# Mutating a nanobody against a putative addiction module antidote protein

The surface this nanobody covers is largely helical, with an aromatic and hydrophobic patch flanked by acidic and basic side chains. It belongs to a putative addiction module antidote protein from Sutterellaceae, possibly a single domain of it.

Target: MQESAQAIQEQASDSAPSEALESEGASRLYLAACFFEDKGDGRLIKQALNKIAKAKGISGVARASGLTRAGLYKALSDEGDPKLSTVLAIMKALDLTR

Starting nanobody: QVQLQESGGGLVQAGGSLRLSCAASGSIGTIDIMGWYRQAPGKQRELVAAIILGRIPVYANSVKGRFTISRDNAANTVYLQMNSLKPEDTAVYYCNVVADQGEKGLQSYWGQGTQVTVSS

Predicted starting complex, target first:
């Protein structure tokens, strides 16, 4: 836990301008924590990406990640098992890989 | 609607202590992050400390060992105990709550800010 907390802290300090920082910084912290808490089945990560994508707007995120809206919902559903490339495309569309 | 009630700021001499509190109320949903950011004049707002998923504390390196974040889950209240305060801790401190609001996803809520001034 403390090692993940340190990584989260460093990531947060490099974030964009004040308002974008508030939004992007919180999402990065949340996702990072989910990575460390996940049991290895990806459930927490899919839930996190889903919550963040809803907040940013599903249609825009789907478009930016190269998915249909239905494809995005399916990928992030409890039953979804997206390819790693799909997960990375979603994270990049959400600006979470920087 | 979510309301945040902040308290605990003020003027203190270097080496002193303050305790901030922030209580969240209203139609909150599931709270995924509660914490504190600060903004000094001419600087960007920065994370100070937060509790993630109700149990994972994170701290900025500049406050680690001096500040302690804690949470009263029953009261949806977060506290920041600030010890060994330095003039560079002077800033407006903002409570931040990030909650899952269902179809709206994660929504971020901010307090009005409370001034902390540390005199040398």
């Amino acid at each position: 836990m403390q090692e993940s907390a340190q990584a989260i802290q460093e990531q947060a300090s490099d974030s964009a301008p004040s308002e974008a920082l508030e939004s992007e910084g919180a999402s990065r912290l949340y996702l990072a924590a989910c990575f460390f808490e996940d049991k290895g089945d990806g459930r927490l990560i899919k839930q996190a990406l889903n919550k963040i994508a809803k907040a940013k707007g599903i249609s825009g995120v789907a478009r930016a990640s190269g998915l249909t809206r239905a494809g995005l919902y399916k990928a992030l559903s409890d039953e979804g098992d997206p390819k790693l490339s799909t997960v990375l495309a979603i994270m990049k569309a959400l600006d979470l890989t920087r | 609607q979510v309301q945040l009630q902040e308290s605990g700021g003020g003027l203190v001499q270097a080496g002193g202590s303050l305790r901030l509190s922030c209580a969240a109320s209203g139609s909150i949903g599931t709270i995924d992050i509660m914490g504190w950011y600060r903004q000094a004049p001419g600087k960007q707002r920065e994370l100070v400390a937060a509790i993630i998923l109700g149990r994972i504390p994170v701290y900025a390196n500049s406050v680690k060992g001096r500040f302690t974040i804690s949470r009263d889950n029953a009261a949806n209240t977060v506290y920041l105990q600030m010890n060994s305060l330095k003039p560079e801790d002077t800033a407006v401190y903002y409570c931040n709550v990030v909650a899952d609001q269902g179809e709206k996803g994660l929504q971020s809520y901010w307090g009005q800010g409370t001034q902390v001034t540390v005199s040398s």

All structures and outcomes here are computed, not measured, and real binding may differ. Each round mutates the current lead, the best design so far, and its mutations are kept only if the prediction improves. Numbering is sequential along each chain, with no antibody scheme. Residues belong to the nanobody unless marked as the target's.

## Round 1: L106F

L106F is computed to be unfavorable. In CDR3, L106 rests against target Y30 and K51, with a backbone hydrogen bond to the latter. Phenylalanine keeps these contacts and reaches target I52, but the nanobody shifts, suggesting that the ring is awkward to accommodate.

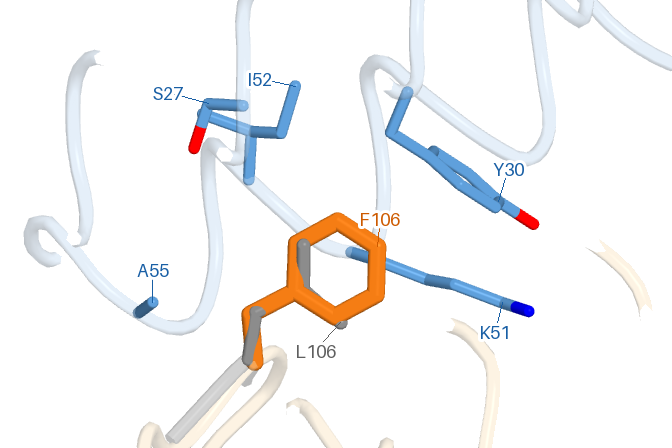
L106F near target Y30, K51 and I52, with the old side chain gray, the new one orange and target residues blue. Dashes in these pictures mark polar contacts in a single prediction; the description keeps to bonds found in a majority of the models.

## Round 2: R55L+K104R+L106R

With R55L+K104R+L106R, predicted affinity decreases sharply, and no reliable pose emerges. CDR2 gives up the charge that pairs R55 with target E37, while R106 would bring a positive charge close to target K51. Either could be responsible.

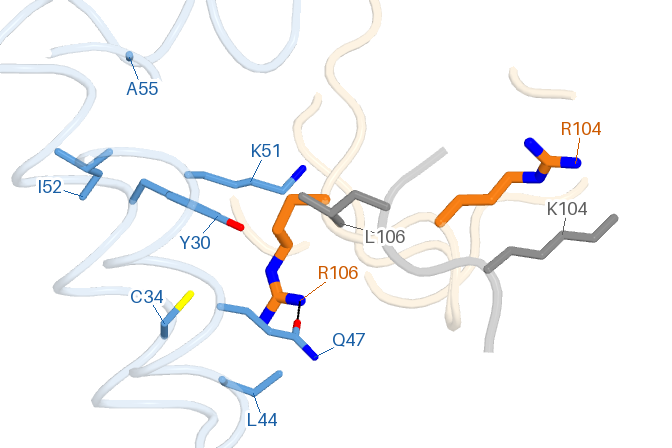
L106R and K104R with target Y30, K51 and A55.

## Round 3: D32P+D100Y+E103P

Computed binding goes far down for D32P+D100Y+E103P, and the nanobody's placement becomes uncertain. D32 in CDR1 and D100 in CDR3 both form salt bridges with target K51, which neither replacement can do. The prolines may also distort the loops.

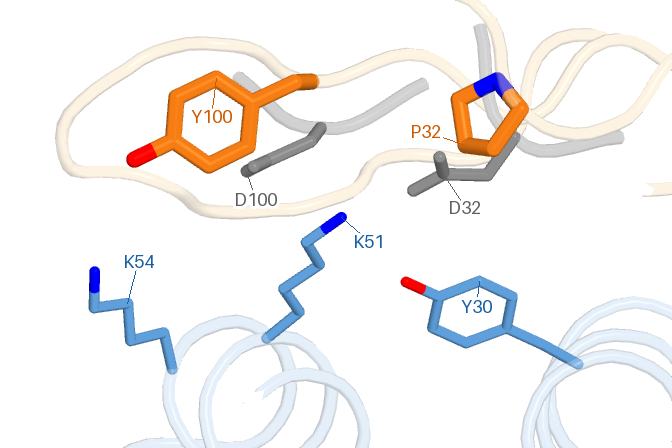
D32P and D100Y overlaid on the earlier pose, with target Y30, K51 and K54.

## Round 4: G54R+P57T+K104G

G54R+P57T+K104G leaves predicted affinity essentially unchanged, so the current lead stays. The pose moves, but CDR2 positions 54 and 57 make no lasting contact before or after, and position 104 only grazes target K54 and A55.

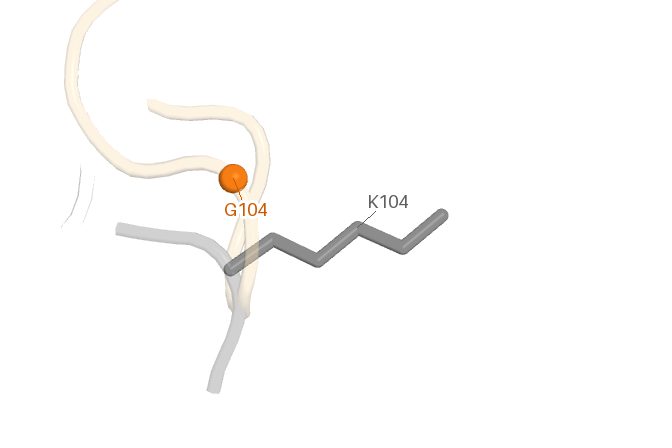
K104G, with no target residue near enough to draw.

## Round 5: S108H

S108H is computed to be favorable and joins the current lead. The CDR3 serine has no regular partner, whereas the longer histidine lies against target S23 and hydrogen-bonds to target S27. The pose adjusts, bringing framework R45 and W110 against target E19. The added reach probably explains the gain.

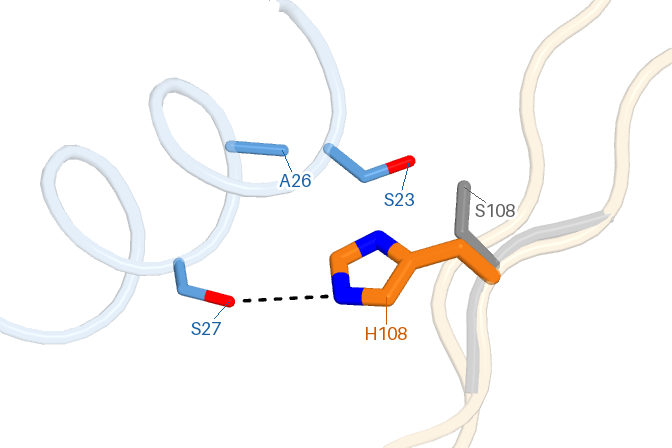
S108H with target S23, A26 and S27.

## Round 6: R55I

R55I alone makes computed binding go down steeply. Isoleucine cannot keep the salt bridge and only brushes target E37. The nanobody shifts, losing hydrogen bonds from H108 to target S27 and from W110 to target S23. The charge pair appears to anchor CDR2.

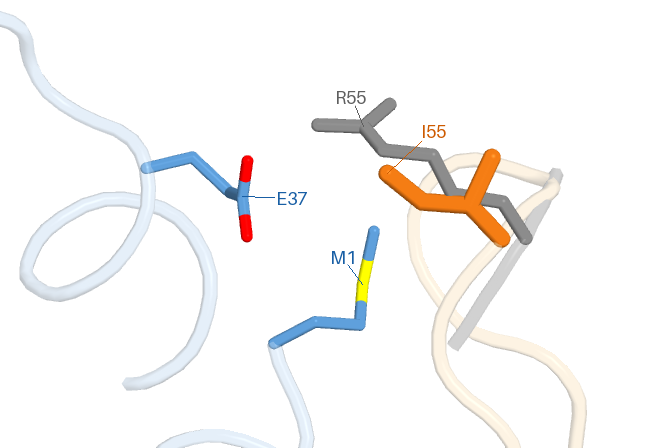
R55I with target M1 and E37.

## Round 7: E103W+G105Q+Q107F

E103W+G105Q+Q107F is computed to be highly unfavorable, with no dependable pose. The original CDR3 residues merely skim the target around K51, K54 and A55, so lost contacts explain little. The bulkier side chains may disturb the loop's shape.

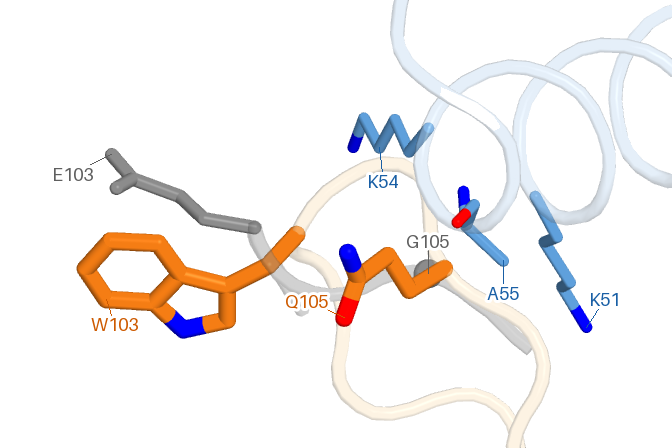
G105Q and E103W overlaid on the earlier pose, with target K51, K54 and A55.

## Round 8: D100Q+L106Y+H108T

Predicted affinity decreases greatly with D100Q+L106Y+H108T, and the binding mode is unresolved. Glutamine lacks the charge for target K51, tyrosine may crowd the site beside target Y30, and threonine may fall short of target S23. Their effects cannot be separated.

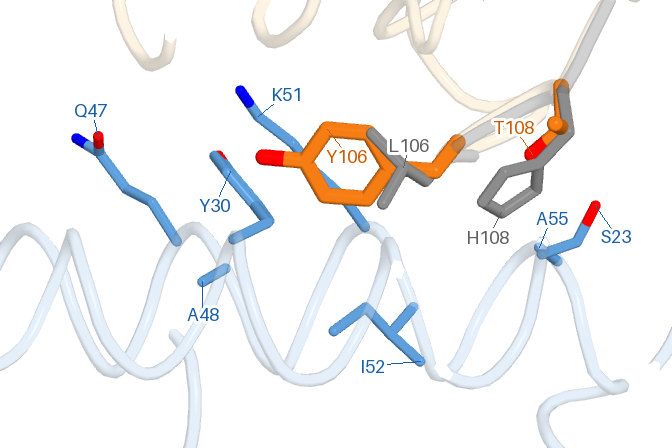
L106Y and H108T overlaid on the earlier pose, with target S23, Y30 and K51.

## Round 9: I56F

For I56F, computed binding goes down substantially. In CDR2, I56 leans on target E37. Phenylalanine touches target A33 as well, and the pose shifts. The contacts alone do not explain the loss.

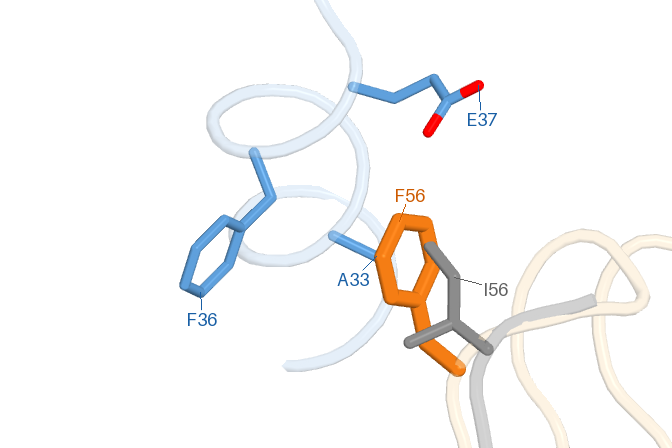
I56F with target A33, F36 and E37.

## Round 10: D32E+I56L+K104F

Predicted affinity increases with D32E+I56L+K104F, which becomes the current lead. E32 keeps the contact with target Y30 and the salt bridge to target K51, L56 still meets target E37, and F104 stays peripheral. L53 gains target A33, while R45 packs less against target E19. A subtly better fit is plausible, but no single mutation can be credited.

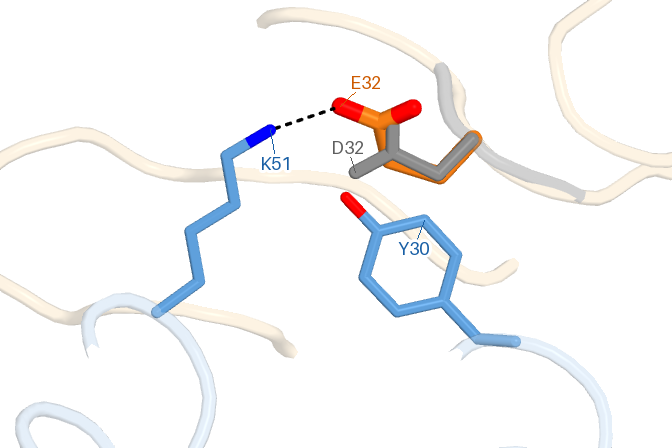
D32E with target Y30 and K51.

## Round 11: L56Y+Q101E+F104K

Computed binding goes up with L56Y+Q101E+F104K, and all are carried forward. Where leucine meets only target E37, tyrosine also covers target A33 and F36 and hydrogen-bonds to that glutamate. This suits a hydrophobic patch with an acidic edge, although the mutation is not tested alone.

E101 has no stable contact, and the restored K104 remains marginal. Elsewhere, the R45 salt bridge moves from target E19 to target E22, and H108 loses its hydrogen bond to target S27.

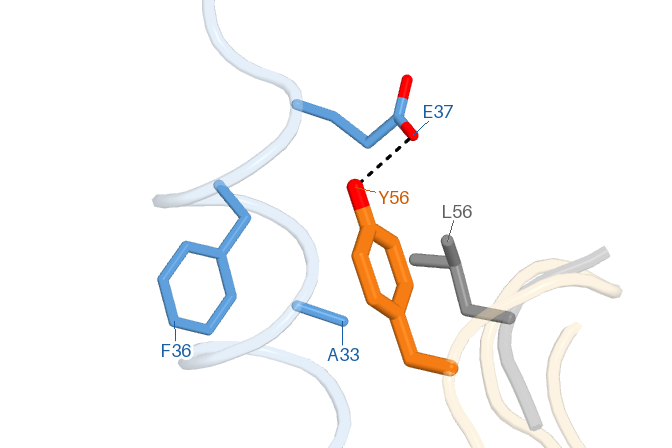
L56Y with target A33, F36 and E37.

## Round 12: Y56R+D100Y+G105A

Y56R+D100Y+G105A is computed to be strongly unfavorable, leaving no trustworthy pose. Arginine might pair with target E37, but it sacrifices the ring lying on target A33 and F36. D100Y also removes an acidic partner of target K51.

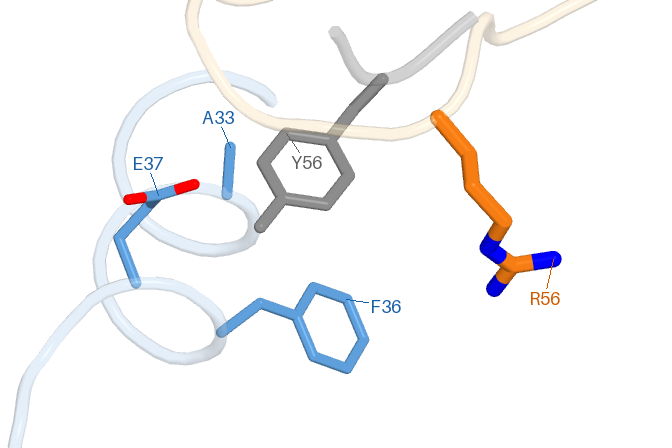
Y56R overlaid on the earlier pose, with target A33, F36 and E37.

## Round 13: I52R+L53K+V58S

I52R+L53K+V58S brings a large decrease in predicted affinity. The original CDR2 residues together cover target L29, Y30, A33 and C34. In the shifted pose, R52 forms a salt bridge with target E37, while K53 and S58 disengage. The new charge pair seems a poor trade for hydrophobic packing.

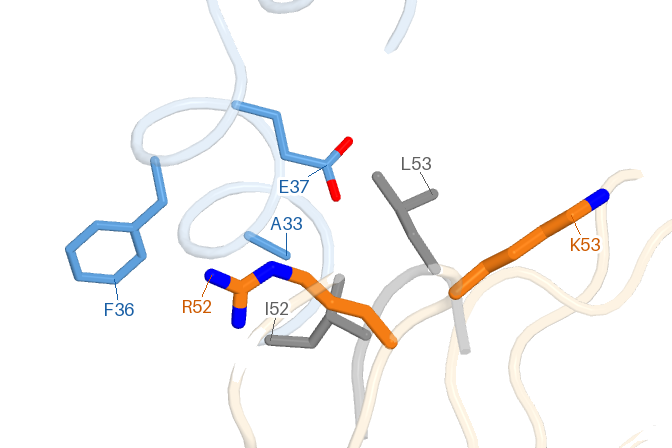
I52R and L53K with target A33, F36 and E37.

## Round 14: E32M+L53E+E103Y

Computed binding goes down heavily with E32M+L53E+E103Y, and no convincing pose remains. Methionine cannot form a salt bridge with target K51. E53 would place a negative charge on the hydrophobic patch beside target E37, where it may be repelled.

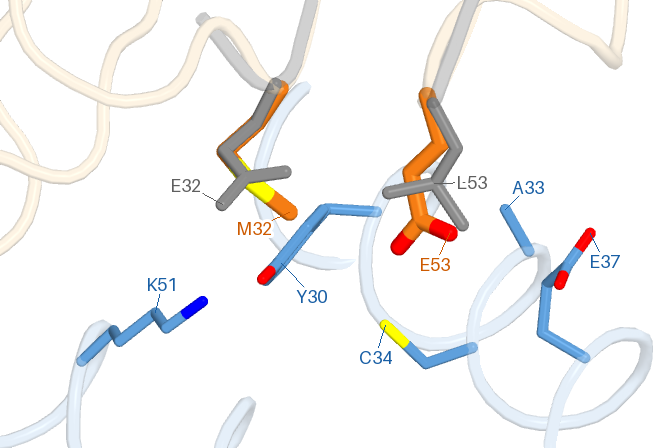
L53E and E32M overlaid on the earlier pose, with target Y30, E37 and K51.

## Round 15: R55L+D100S+G105Y

R55L+D100S+G105Y is computed to be very unfavorable. Y105 now lies against target K51, K54 and A55, but the salt bridges from positions 55 and 100 disappear. The nanobody moves, and G102 loses its backbone hydrogen bond to target K54. The added packing apparently cannot compensate.

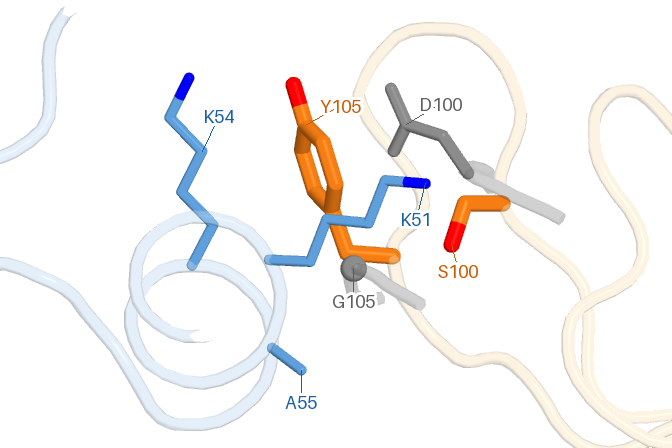
G105Y and D100S with target K51, K54 and A55.

## Round 16: E32D+Y56T+E103D

With E32D+Y56T+E103D, predicted affinity decreases markedly. D32 still pairs with target K51 and adds a hydrogen bond to target Y30, while D103 stays peripheral. The likeliest cause is the short T56, which gives up tyrosine's contacts with target A33, F36 and E37.

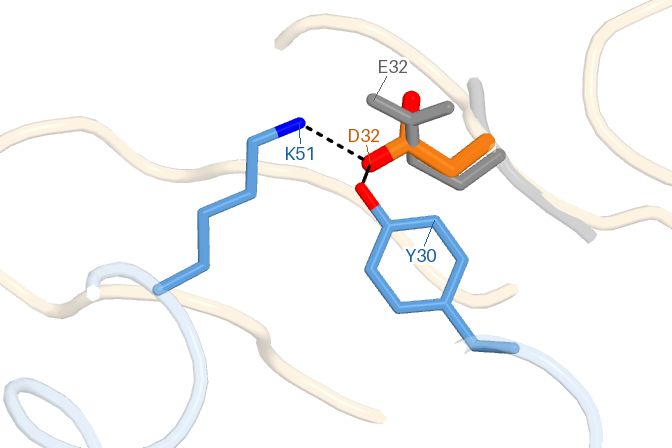
E32D with target Y30 and K51.

## Round 17: Y56F+K104P+H108S

Y56F+K104P+H108S sends computed binding far down. F56 covers the same target residues as tyrosine but cannot hydrogen-bond to target E37, and S108 loses target S23. P104 gains a backbone hydrogen bond with target A55 as the pose shifts. Together with round 9, this hints that a ring at position 56 needs its hydroxyl.

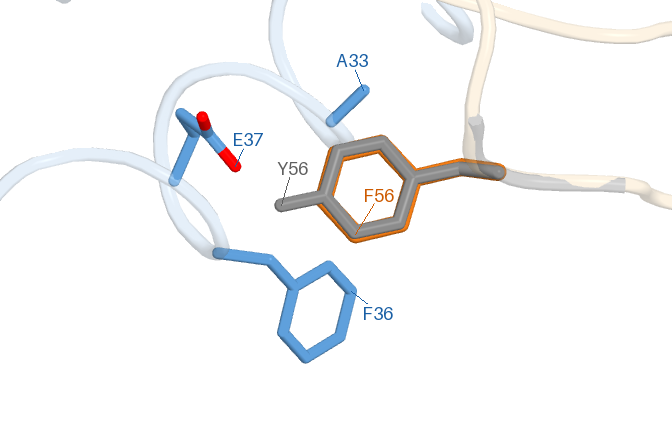
Y56F with target A33, F36 and E37.

## Round 18: R55Q+D100F+K104L

Predicted affinity decreases steeply for R55Q+D100F+K104L. Q55 hydrogen-bonds to target E37 and F100 rests on target K51, but neither keeps its predecessor's salt bridge. L104 remains marginal, and E103 picks up a salt bridge to target K54. Neutral contacts seem weak substitutes for the original charge pairs.

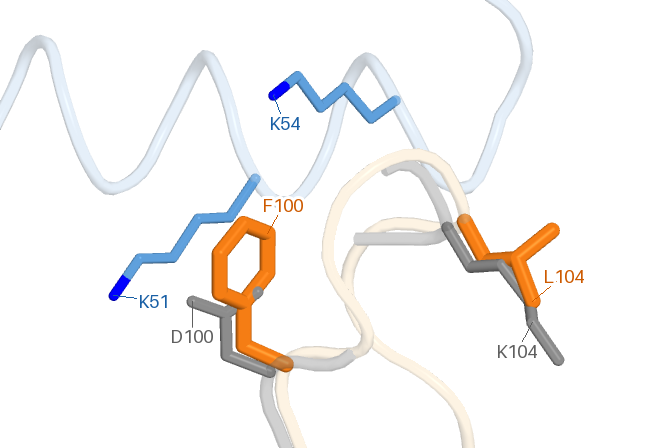
D100F and K104L with target K51 and K54.

## Round 19: G102D+K104Y+L106F

G102D+K104Y+L106F is computed to be unfavorable by a wide margin. D102 keeps the backbone hydrogen bond to target K54, Y104 makes little contact, and F106 again reaches target I52. Meanwhile, I52, L53 and Y56 lose target A33, C34 and F36, respectively. Added bulk in CDR3 may loosen the fit of CDR2.

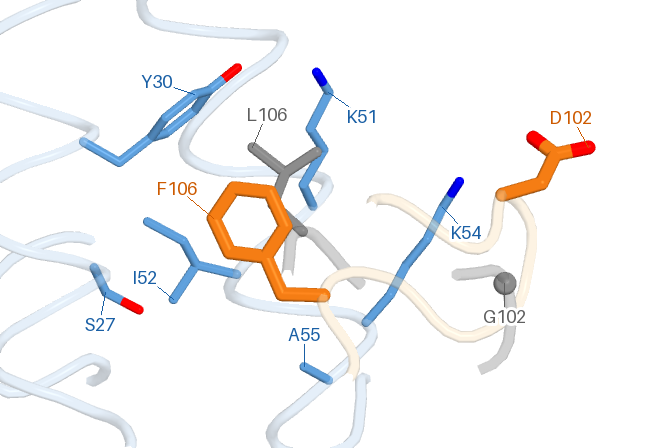
L106F and G102D with target Y30, K51, I52 and K54.

## What this target wants from a binder

The best design comes from round 11 and carries D32E+I56Y+Q101E+S108H relative to the start. Its predicted affinity is much higher, and its interface is modelled with confidence.

Final nanobody: QVQLQESGGGLVQAGGSLRLSCAASGSIGTIEIMGWYRQAPGKQRELVAAIILGRYPVYANSVKGRFTISRDNAANTVYLQMNSLKPEDTAVYYCNVVADEGEKGLQHYWGQGTQVTVSS

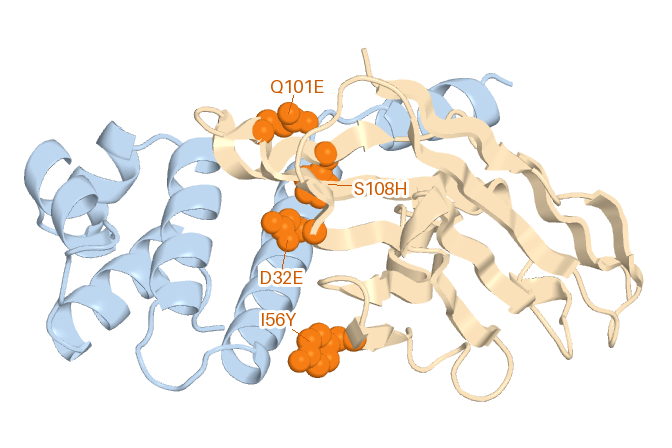
The whole final complex, with the target pale blue, the nanobody pale orange and side chains that differ from the start as orange spheres.

The predictions favor a hydrophobic center, with I33, I52, L53 and V58 covering the target helix from A26 to C34. At its edge, they favor arginine at 55 to pair with target E37, and tyrosine at 56 to hydrogen-bond to that glutamate while covering target A33 and F36.

Acidic residues at 32 and 100 suit target K51, although neither is tested alone. Leucine at 106 fits against target Y30 and K51, and the G102 backbone engages target K54. Histidine at 108 reaches target S23, while framework Y37, R45 and W110 meet target E22.

The predictions argue against neutralizing the partners of target E37 and K51, putting charges at 52 and 53, or placing phenylalanine at 56 or 106. Position 104 is comparatively tolerant. Extra contacts alone are a poor guide, since several variants gain them while computed binding goes down.